A nanobody on the UPF0102 protein ENM58_06780: a walk through its variants

The target is the bacterial UPF0102 protein ENM58_06780, possibly one domain of it. The binder covers a surface built from a helix (Ile83 to Arg92), the loop after it (Glu94 to Asp99), the strand that follows (Cys100 and Phe102) and the chain's end near Asp126. The helix offers nonpolar side chains, Ile83, Leu87, Ile90 and Ala91, with Glu88 and Arg92 as charged neighbours. Trp97 stands out on the loop as a broad aromatic surface, with Asp99 close by.

The binder is a nanobody, a single antibody domain that makes contact mostly through three loops, CDR1 to CDR3. Residues are numbered sequentially along each chain shown. All structures and binding outcomes described here came from a prediction model; none was measured.

Target sequence: MFWRRKPLSNVELGRLAERRAEKFLRSRGYKILHRNMRLRGGEIDIVADHKGTLVFVEVKARSSNEFGTPAEGVNERKRKRLINLALEYIARYENEWRDCRFDVVEVYMSRDGKVKQINLIQNAFDAQV

Starting binder sequence: QVQLVESGGGLVQAGGSLRLSCAASGRTSGIGMMGWFRQAPGKERDIVAAIILKDGRAYYADSVKGRFTISRDNAKNTVYLQMNSLKPEDTAVYYCNAHTLSSRSFRLRLSWGQGTQVTVSS

In the starting model, the binder's Met33, Phe37, Ile47, Ala50, Asn97, His99 and Leu110 gather around the target's Trp97. Tyr59 lies on Ala91 and Arg92, and Arg57 forms a salt bridge with Glu88. Further along CDR3, Phe106 and Leu108 reach the helix and the strand, while Arg109 pairs with Asp99. This design was the first running best.

The first variant carried F106N, in CDR3. As a result of F106N, predicted affinity decreased, and the starting design was kept. Phe106 had packed among the target's Arg79, Leu82, Ile83, Phe102 and Phe125, with its backbone hydrogen-bonded to Asp126. Asn106 instead hydrogen-bonded through its side chain to Arg79 and to the backbone of Phe125. A likely reason is that a polar side chain suits this largely nonpolar patch poorly, even with new hydrogen bonds.

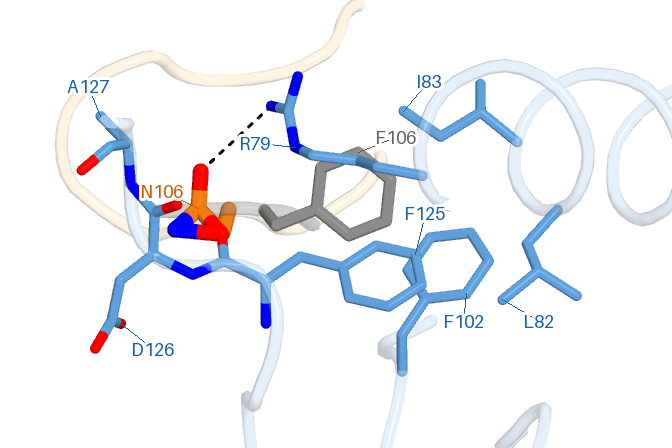
F106N in close-up, with the old side chain in gray, the new one in orange and the target's Arg79, Leu82, Ile83, Phe102, Phe125, Asp126 and Ala127 in blue. Here and below, any dashes link polar atoms that lie close in one sampled model; the text follows the consensus of the predictions, so the two can differ.

Next came M33L, in CDR1. M33L was predicted to improve binding, and it became the running best. Met33 had touched the target's Leu87, Ile90, Ala91 and Trp97; Leu33 kept all but Leu87. The neighbouring Ala50 and Ile52 of the binder now reached Ala91. Leucine is as nonpolar as methionine but less flexible, which may suit this greasy spot, though the contacts alone do not account for the gain.

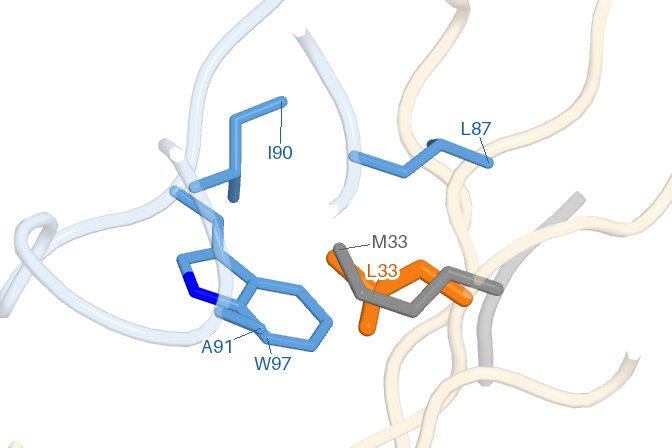
M33L in close-up, with the target's Leu87, Ile90, Ala91 and Trp97.

The following variant joined a CDR2 change to a CDR3 change, I52R/R109Y. Swap in I52R/R109Y and the binder ended up, by prediction, a much weaker binder, so the M33L design stayed. Ile52 had packed on the target's Glu88 and Ala91. Arg52 formed a salt bridge with Glu88, but the binder's Arg57 lost its own bridge to that residue and sat close to the target's Arg92, a like charge. At the other site, Tyr109 hardly met Asp99, where Arg109 had made a salt bridge. Crowded positive charge may have hurt, but the two changes cannot be separated.

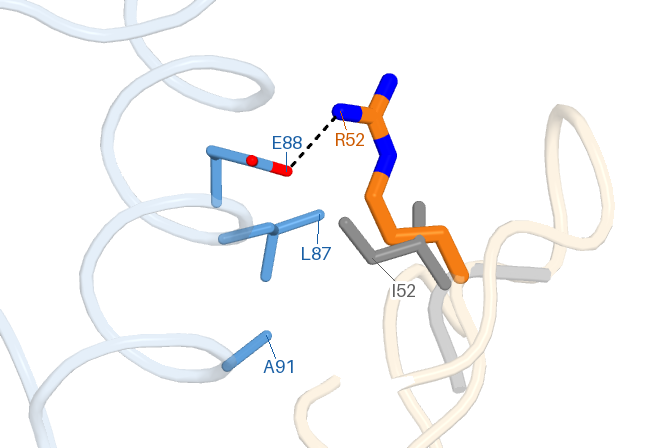
I52R in close-up, with the target's Leu87, Glu88 and Ala91.

G35P/Y59T altered the end of CDR1 and the edge of CDR2. The binder bearing G35P/Y59T was predicted to engage the target far less tightly than the running best did, and it was dropped. Gly35 had only grazed Trp97, whereas Tyr59 had lain against the target's Ala91 and Arg92. For this variant the model settled on no reliable placement, so its contacts cannot be read. Threonine is smaller than tyrosine and has no ring, and proline is rigid; either could have contributed.

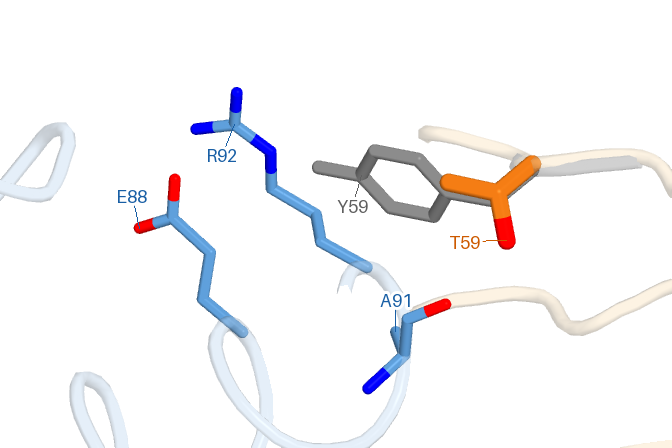
Y59T in close-up, with the variant laid onto the earlier design's pose and the target's Glu88, Ala91 and Arg92 drawn.

M34Y changed another CDR1 residue. After M34Y, the binder was expected to hold on to the target about as tightly as the running best did, which therefore stayed in place. Both Met34 and Tyr34 made only slight contact with the target's Trp97. Elsewhere, the binder's Arg57 gained some packing on Glu88. A side chain that meets so little of the target probably has little influence, even when it grows into an aromatic ring.

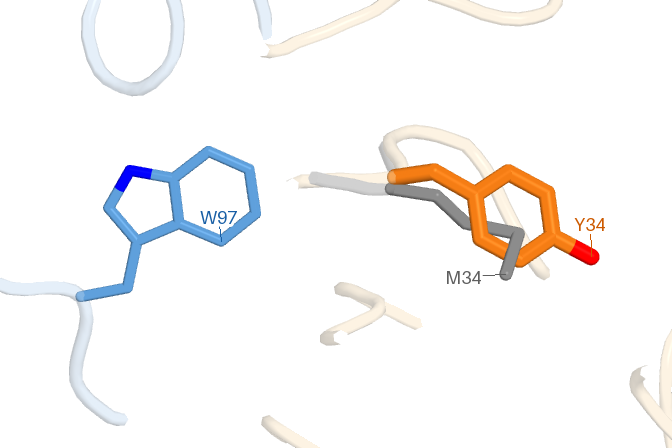
M34Y in close-up, with the target's Trp97.

G32H/Y59Q returned to position 59, together with a CDR1 change. As a result of G32H/Y59Q, predicted affinity decreased greatly, and the running best was unchanged. His32 packed on the target's Leu87, which Gly32 had scarcely met. Gln59 still lay on Ala91 and Arg92, as Tyr59 had, while the binder's Ile52 lost Ala91. Glutamine reaches the same residues but lacks the aromatic ring, a plausible cause, although His32 may share the blame.

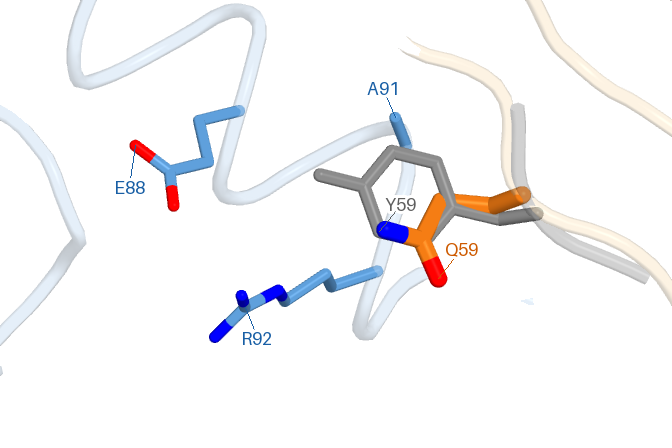
Y59Q in close-up, with the target's Glu88, Ala91 and Arg92.

S105D put a negative charge near the tip of CDR3. S105D was predicted to have no effect on binding, and the running best stood. Serine and aspartate alike made only marginal contact with the target's Asp126. Around them, the binder's Phe106 lost Leu82 and its backbone hydrogen bond to Asp126, and Leu108 gained Phe102. Position 105 seems to sit at the edge of the interface, where a new charge matters little.

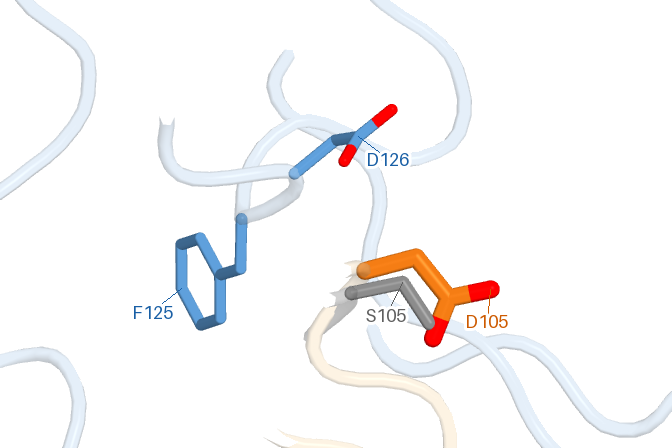
S105D in close-up, with the target's Phe125 and Asp126.

S105T tried a neutral side chain at the same place. Swap in S105T and the binder ended up, by prediction, binding just like the running best, which was retained. Thr105 touched Asp126 as lightly as Ser105 had, and the one other difference was that the binder's Ile52 no longer packed on the target's Ala91. The extra methyl group probably found nothing to rest on.

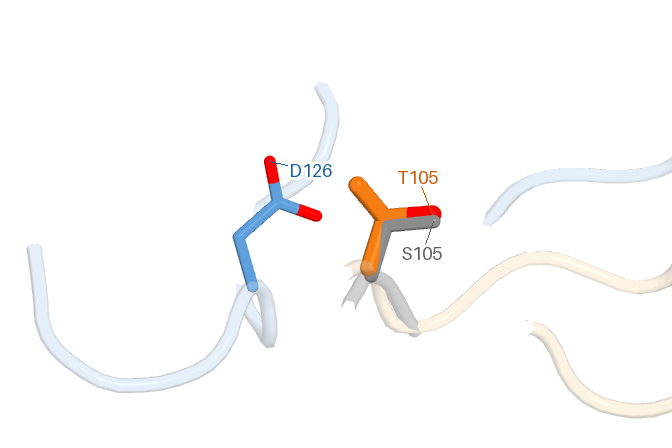
S105T in close-up, with the target's Asp126.

I52F/L101S combined a larger CDR2 side chain with a smaller, polar one in CDR3. The binder bearing I52F/L101S was predicted to engage the target less tightly than the running best did, and it was set aside. Phe52 covered the target's Leu87, Glu88 and Ala91, one residue more than Ile52. Ser101 gave up Leu101's packing on Ile83 for a hydrogen bond to Arg79. Trading a nonpolar contact for a polar one may have cost binding, but the pair leaves open which change mattered.

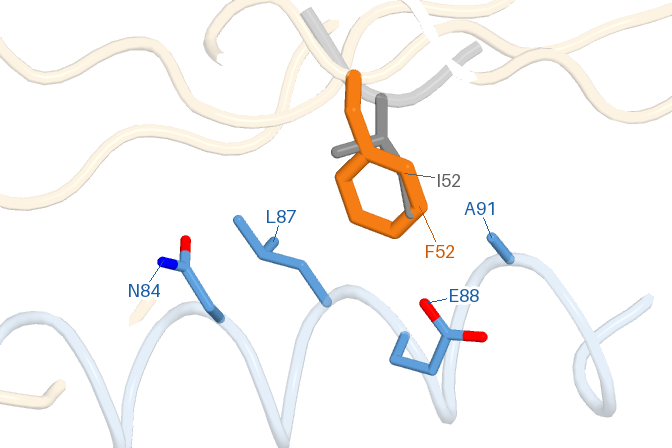
I52F in close-up, with the target's Asn84, Leu87, Glu88 and Ala91.

R104E/L108D placed two negative charges in CDR3. After R104E/L108D, the binder was expected to hold on to the target much more loosely than the running best did, so nothing was carried forward. Arg104 had only brushed Ala127, and Glu104 made no lasting contact. Leu108 had packed on the target's Ile83, Leu87 and Cys100 and had paired with Cys100 backbone to backbone. Asp108 lost all of that and lay close to Asp99. Repulsion between these like charges is a reasonable suspect, though R104E was not tested alone.

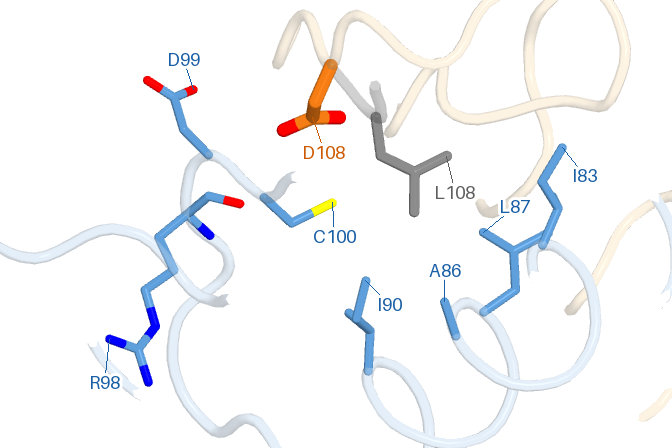
L108D in close-up, with the target's Ile83, Ala86, Leu87, Ile90, Arg98, Asp99 and Cys100.

N97T was a small change at the start of CDR3. As a result of N97T, predicted affinity held, and the running best remained. Asn97 and Thr97 both packed on the target's Trp97. Farther off, Leu108 exchanged Ile83 for Phe102, and Phe106 lost Leu82. The two side chains are similar in size and both are polar, which probably explains why either could sit beside the tryptophan.

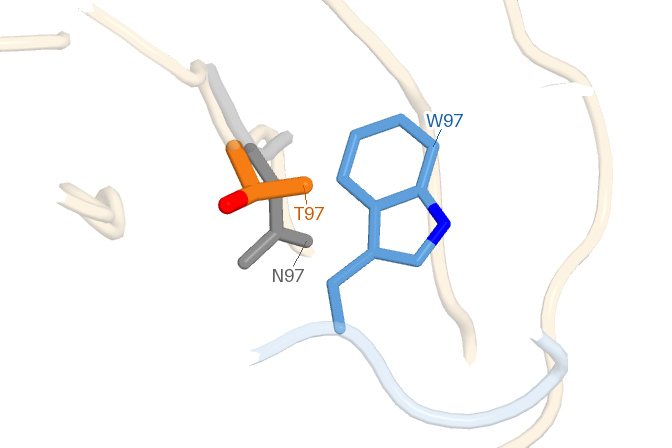
N97T in close-up, with the target's Trp97.

R104G/F106W removed one long side chain from CDR3 and enlarged another. R104G/F106W was predicted to have no effect on binding, so the running best did not change. Gly104 barely met Asp126 and Val129. Trp106 packed on the target's Glu76, Arg79, Ile83 and Phe125, giving up Leu82 and Phe102, and its backbone kept the hydrogen bond to Asp126. Tryptophan, like phenylalanine, is a large aromatic, so it could plausibly fill the same role.

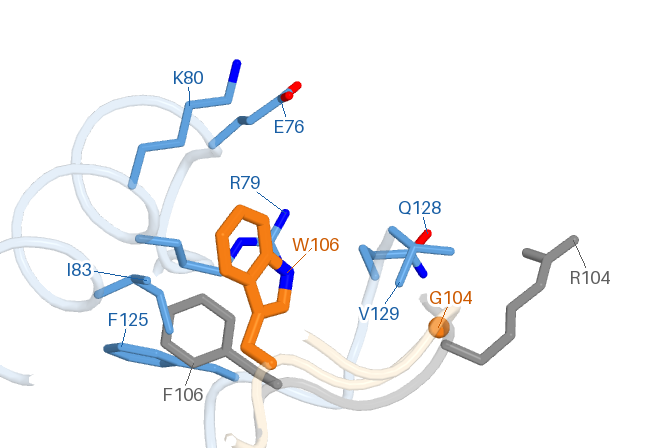
F106W and R104G in close-up, with the target's Glu76, Arg79, Lys80, Ile83, Phe125, Gln128 and Val129.

F106G/R107E stripped the side chain from position 106 and reversed the charge beside it. Swap in F106G/R107E and the binder ended up, by prediction, binding just like the running best, which was kept. Gly106 only skimmed Phe102, Phe125 and Asp126. Arg107 had hydrogen-bonded to the target's Asn123; Glu107 packed on Asn123 and Arg101. Opposite charges at Glu107 and Arg101 may have offset the lost aromatic packing, but the pair does not show this directly.

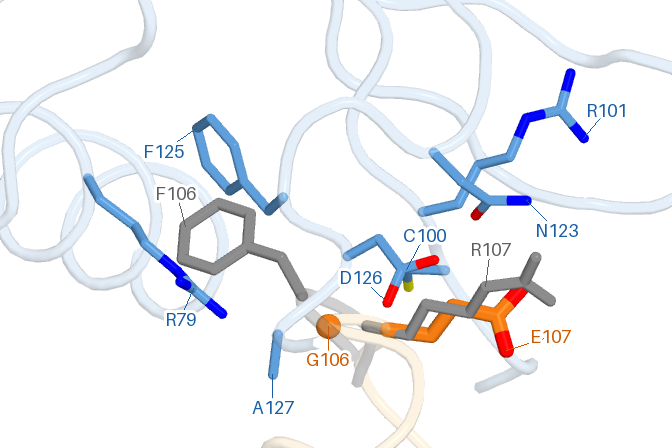
F106G and R107E in close-up, with the target's Arg79, Cys100, Arg101, Asn123, Phe125, Asp126 and Ala127.

Y59L/R107K changed CDR2 and CDR3 together. The binder bearing Y59L/R107K was predicted to engage the target far less tightly than the running best did, and it was not adopted. Leu59 still packed on the target's Ala91 and Arg92, yet the whole binder shifted. Lys107 lost the hydrogen bond to Asn123 and lay against Arg101. Leucine is nonpolar but not aromatic, so the missing ring is again a possible cause, with R107K a second candidate.

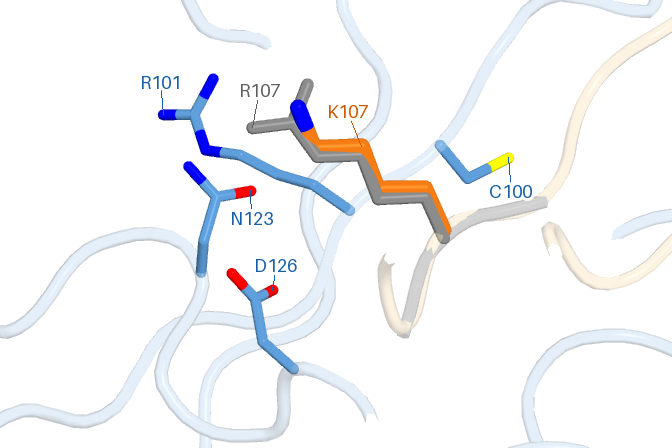
R107K in close-up, with the target's Cys100, Arg101, Asn123 and Asp126.

S105D/R109K paired an earlier change with a new one in CDR3. After S105D/R109K, the binder was expected to hold on to the target about as tightly as the running best did, and that design stayed. Asp105 again made marginal contact with Asp126. Lys109 came only lightly near Asp99, without Arg109's salt bridge, and the binder's Phe106 lost several contacts. Lysine keeps the positive charge near Asp99, which may be why the change was tolerated.

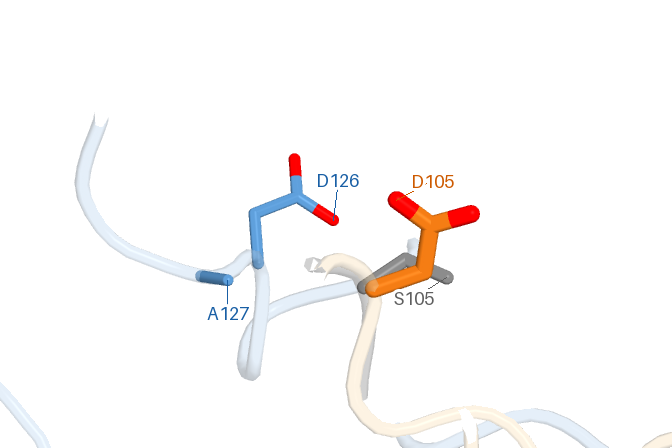
S105D in close-up, with the target's Asp126 and Ala127.

F106G/L108Q changed two CDR3 positions that face the helix and strand. As a result of F106G/L108Q, predicted affinity increased, and this design became the running best. Gly106 made no steady contact. Gln108 packed on the target's Asp99 and Cys100, and its side chain hydrogen-bonded to the backbone of Cys100. The binder also shifted: Leu101 moved from Ile83 to Leu87 and Cys100, and Arg109 now packed on Trp97 and hydrogen-bonded to its backbone. A neutral polar side chain seems to suit the strand's edge, but the gain belongs to the pair.

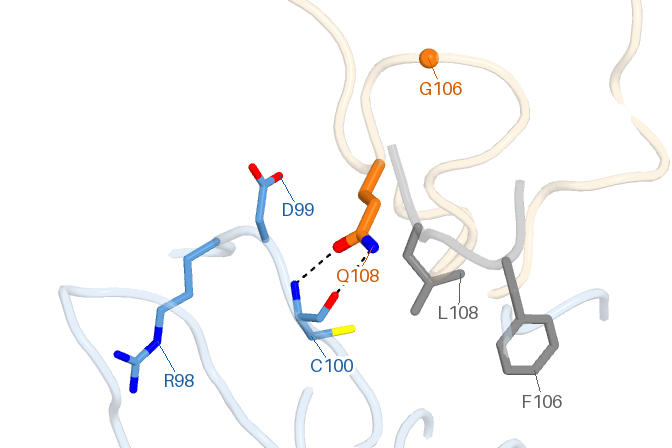
L108Q and F106G in close-up, with the old binder laid onto the new pose and the target's Arg98, Asp99 and Cys100 drawn.

R109E was then tried on this new background. R109E was predicted to weaken binding, so the F106G/L108Q design was kept. Arg109's packing on Trp97 and its hydrogen bond to that residue's backbone disappeared, and Glu109 found no stable partner. The binder's Arg104 did gain a salt bridge with Asp126, evidently not enough to compensate. A negative side chain is probably a poor fit so close to Asp99.

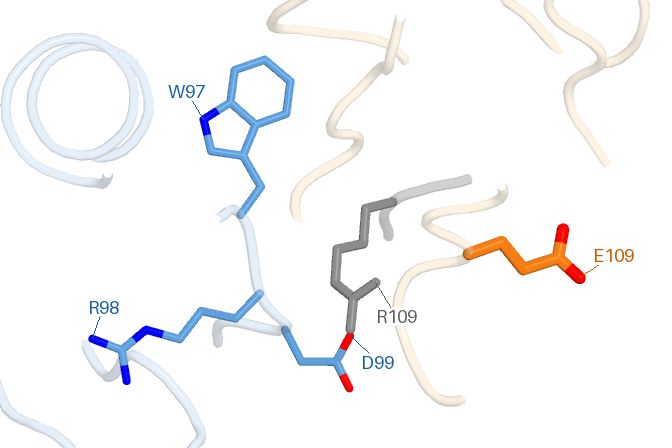
R109E in close-up, with the target's Trp97, Arg98 and Asp99.

The overall best was therefore the starting design with M33L/F106G/L108Q, predicted to bind far better than the starting design itself.

Final binder sequence: QVQLVESGGGLVQAGGSLRLSCAASGRTSGIGLMGWFRQAPGKERDIVAAIILKDGRAYYADSVKGRFTISRDNAKNTVYLQMNSLKPEDTAVYYCNAHTLSSRSGRQRLSWGQGTQVTVSS

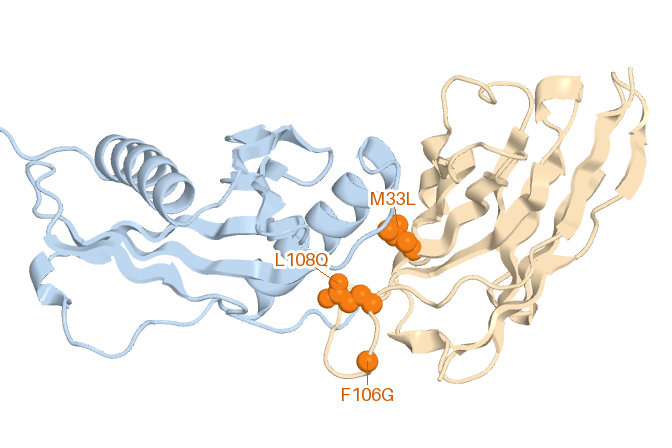
The whole final complex, with the target in pale blue, the binder in pale orange and the side chains that differ from the start as orange spheres.

What does this target want from a binder? The predictions favor a nonpolar cluster over the helix and Trp97. Leu33 does well there, supported in the final model by Phe37, Ile47, Ala50 and His99. Ile52 is worth keeping, since both variants that replaced it were predicted to be weaker, though each carried a second change. Tyr59 looks important: threonine, glutamine and leucine all came with large predicted losses, always alongside another change, and all three lack the aromatic ring.

Near Asp99, the predictions favor a positive side chain at position 109 and disfavor glutamate. At 108, a neutral polar glutamine that can reach the backbone of Cys100 is favored in combination with F106G, while aspartate came with a large loss alongside R104E. Position 106 is subtler: asparagine alone was unfavorable, but tryptophan and glycine were accepted with partner changes, so a large aromatic is not essential there. Positions 34, 97 and 105 tolerated the changes tried and offer room for other aims.

One habit of reading carries over to other targets. Small contacts, such as the one between the binder's Ile52 and Ala91, came and went without any change in predicted binding, so a single lost contact is weak evidence by itself.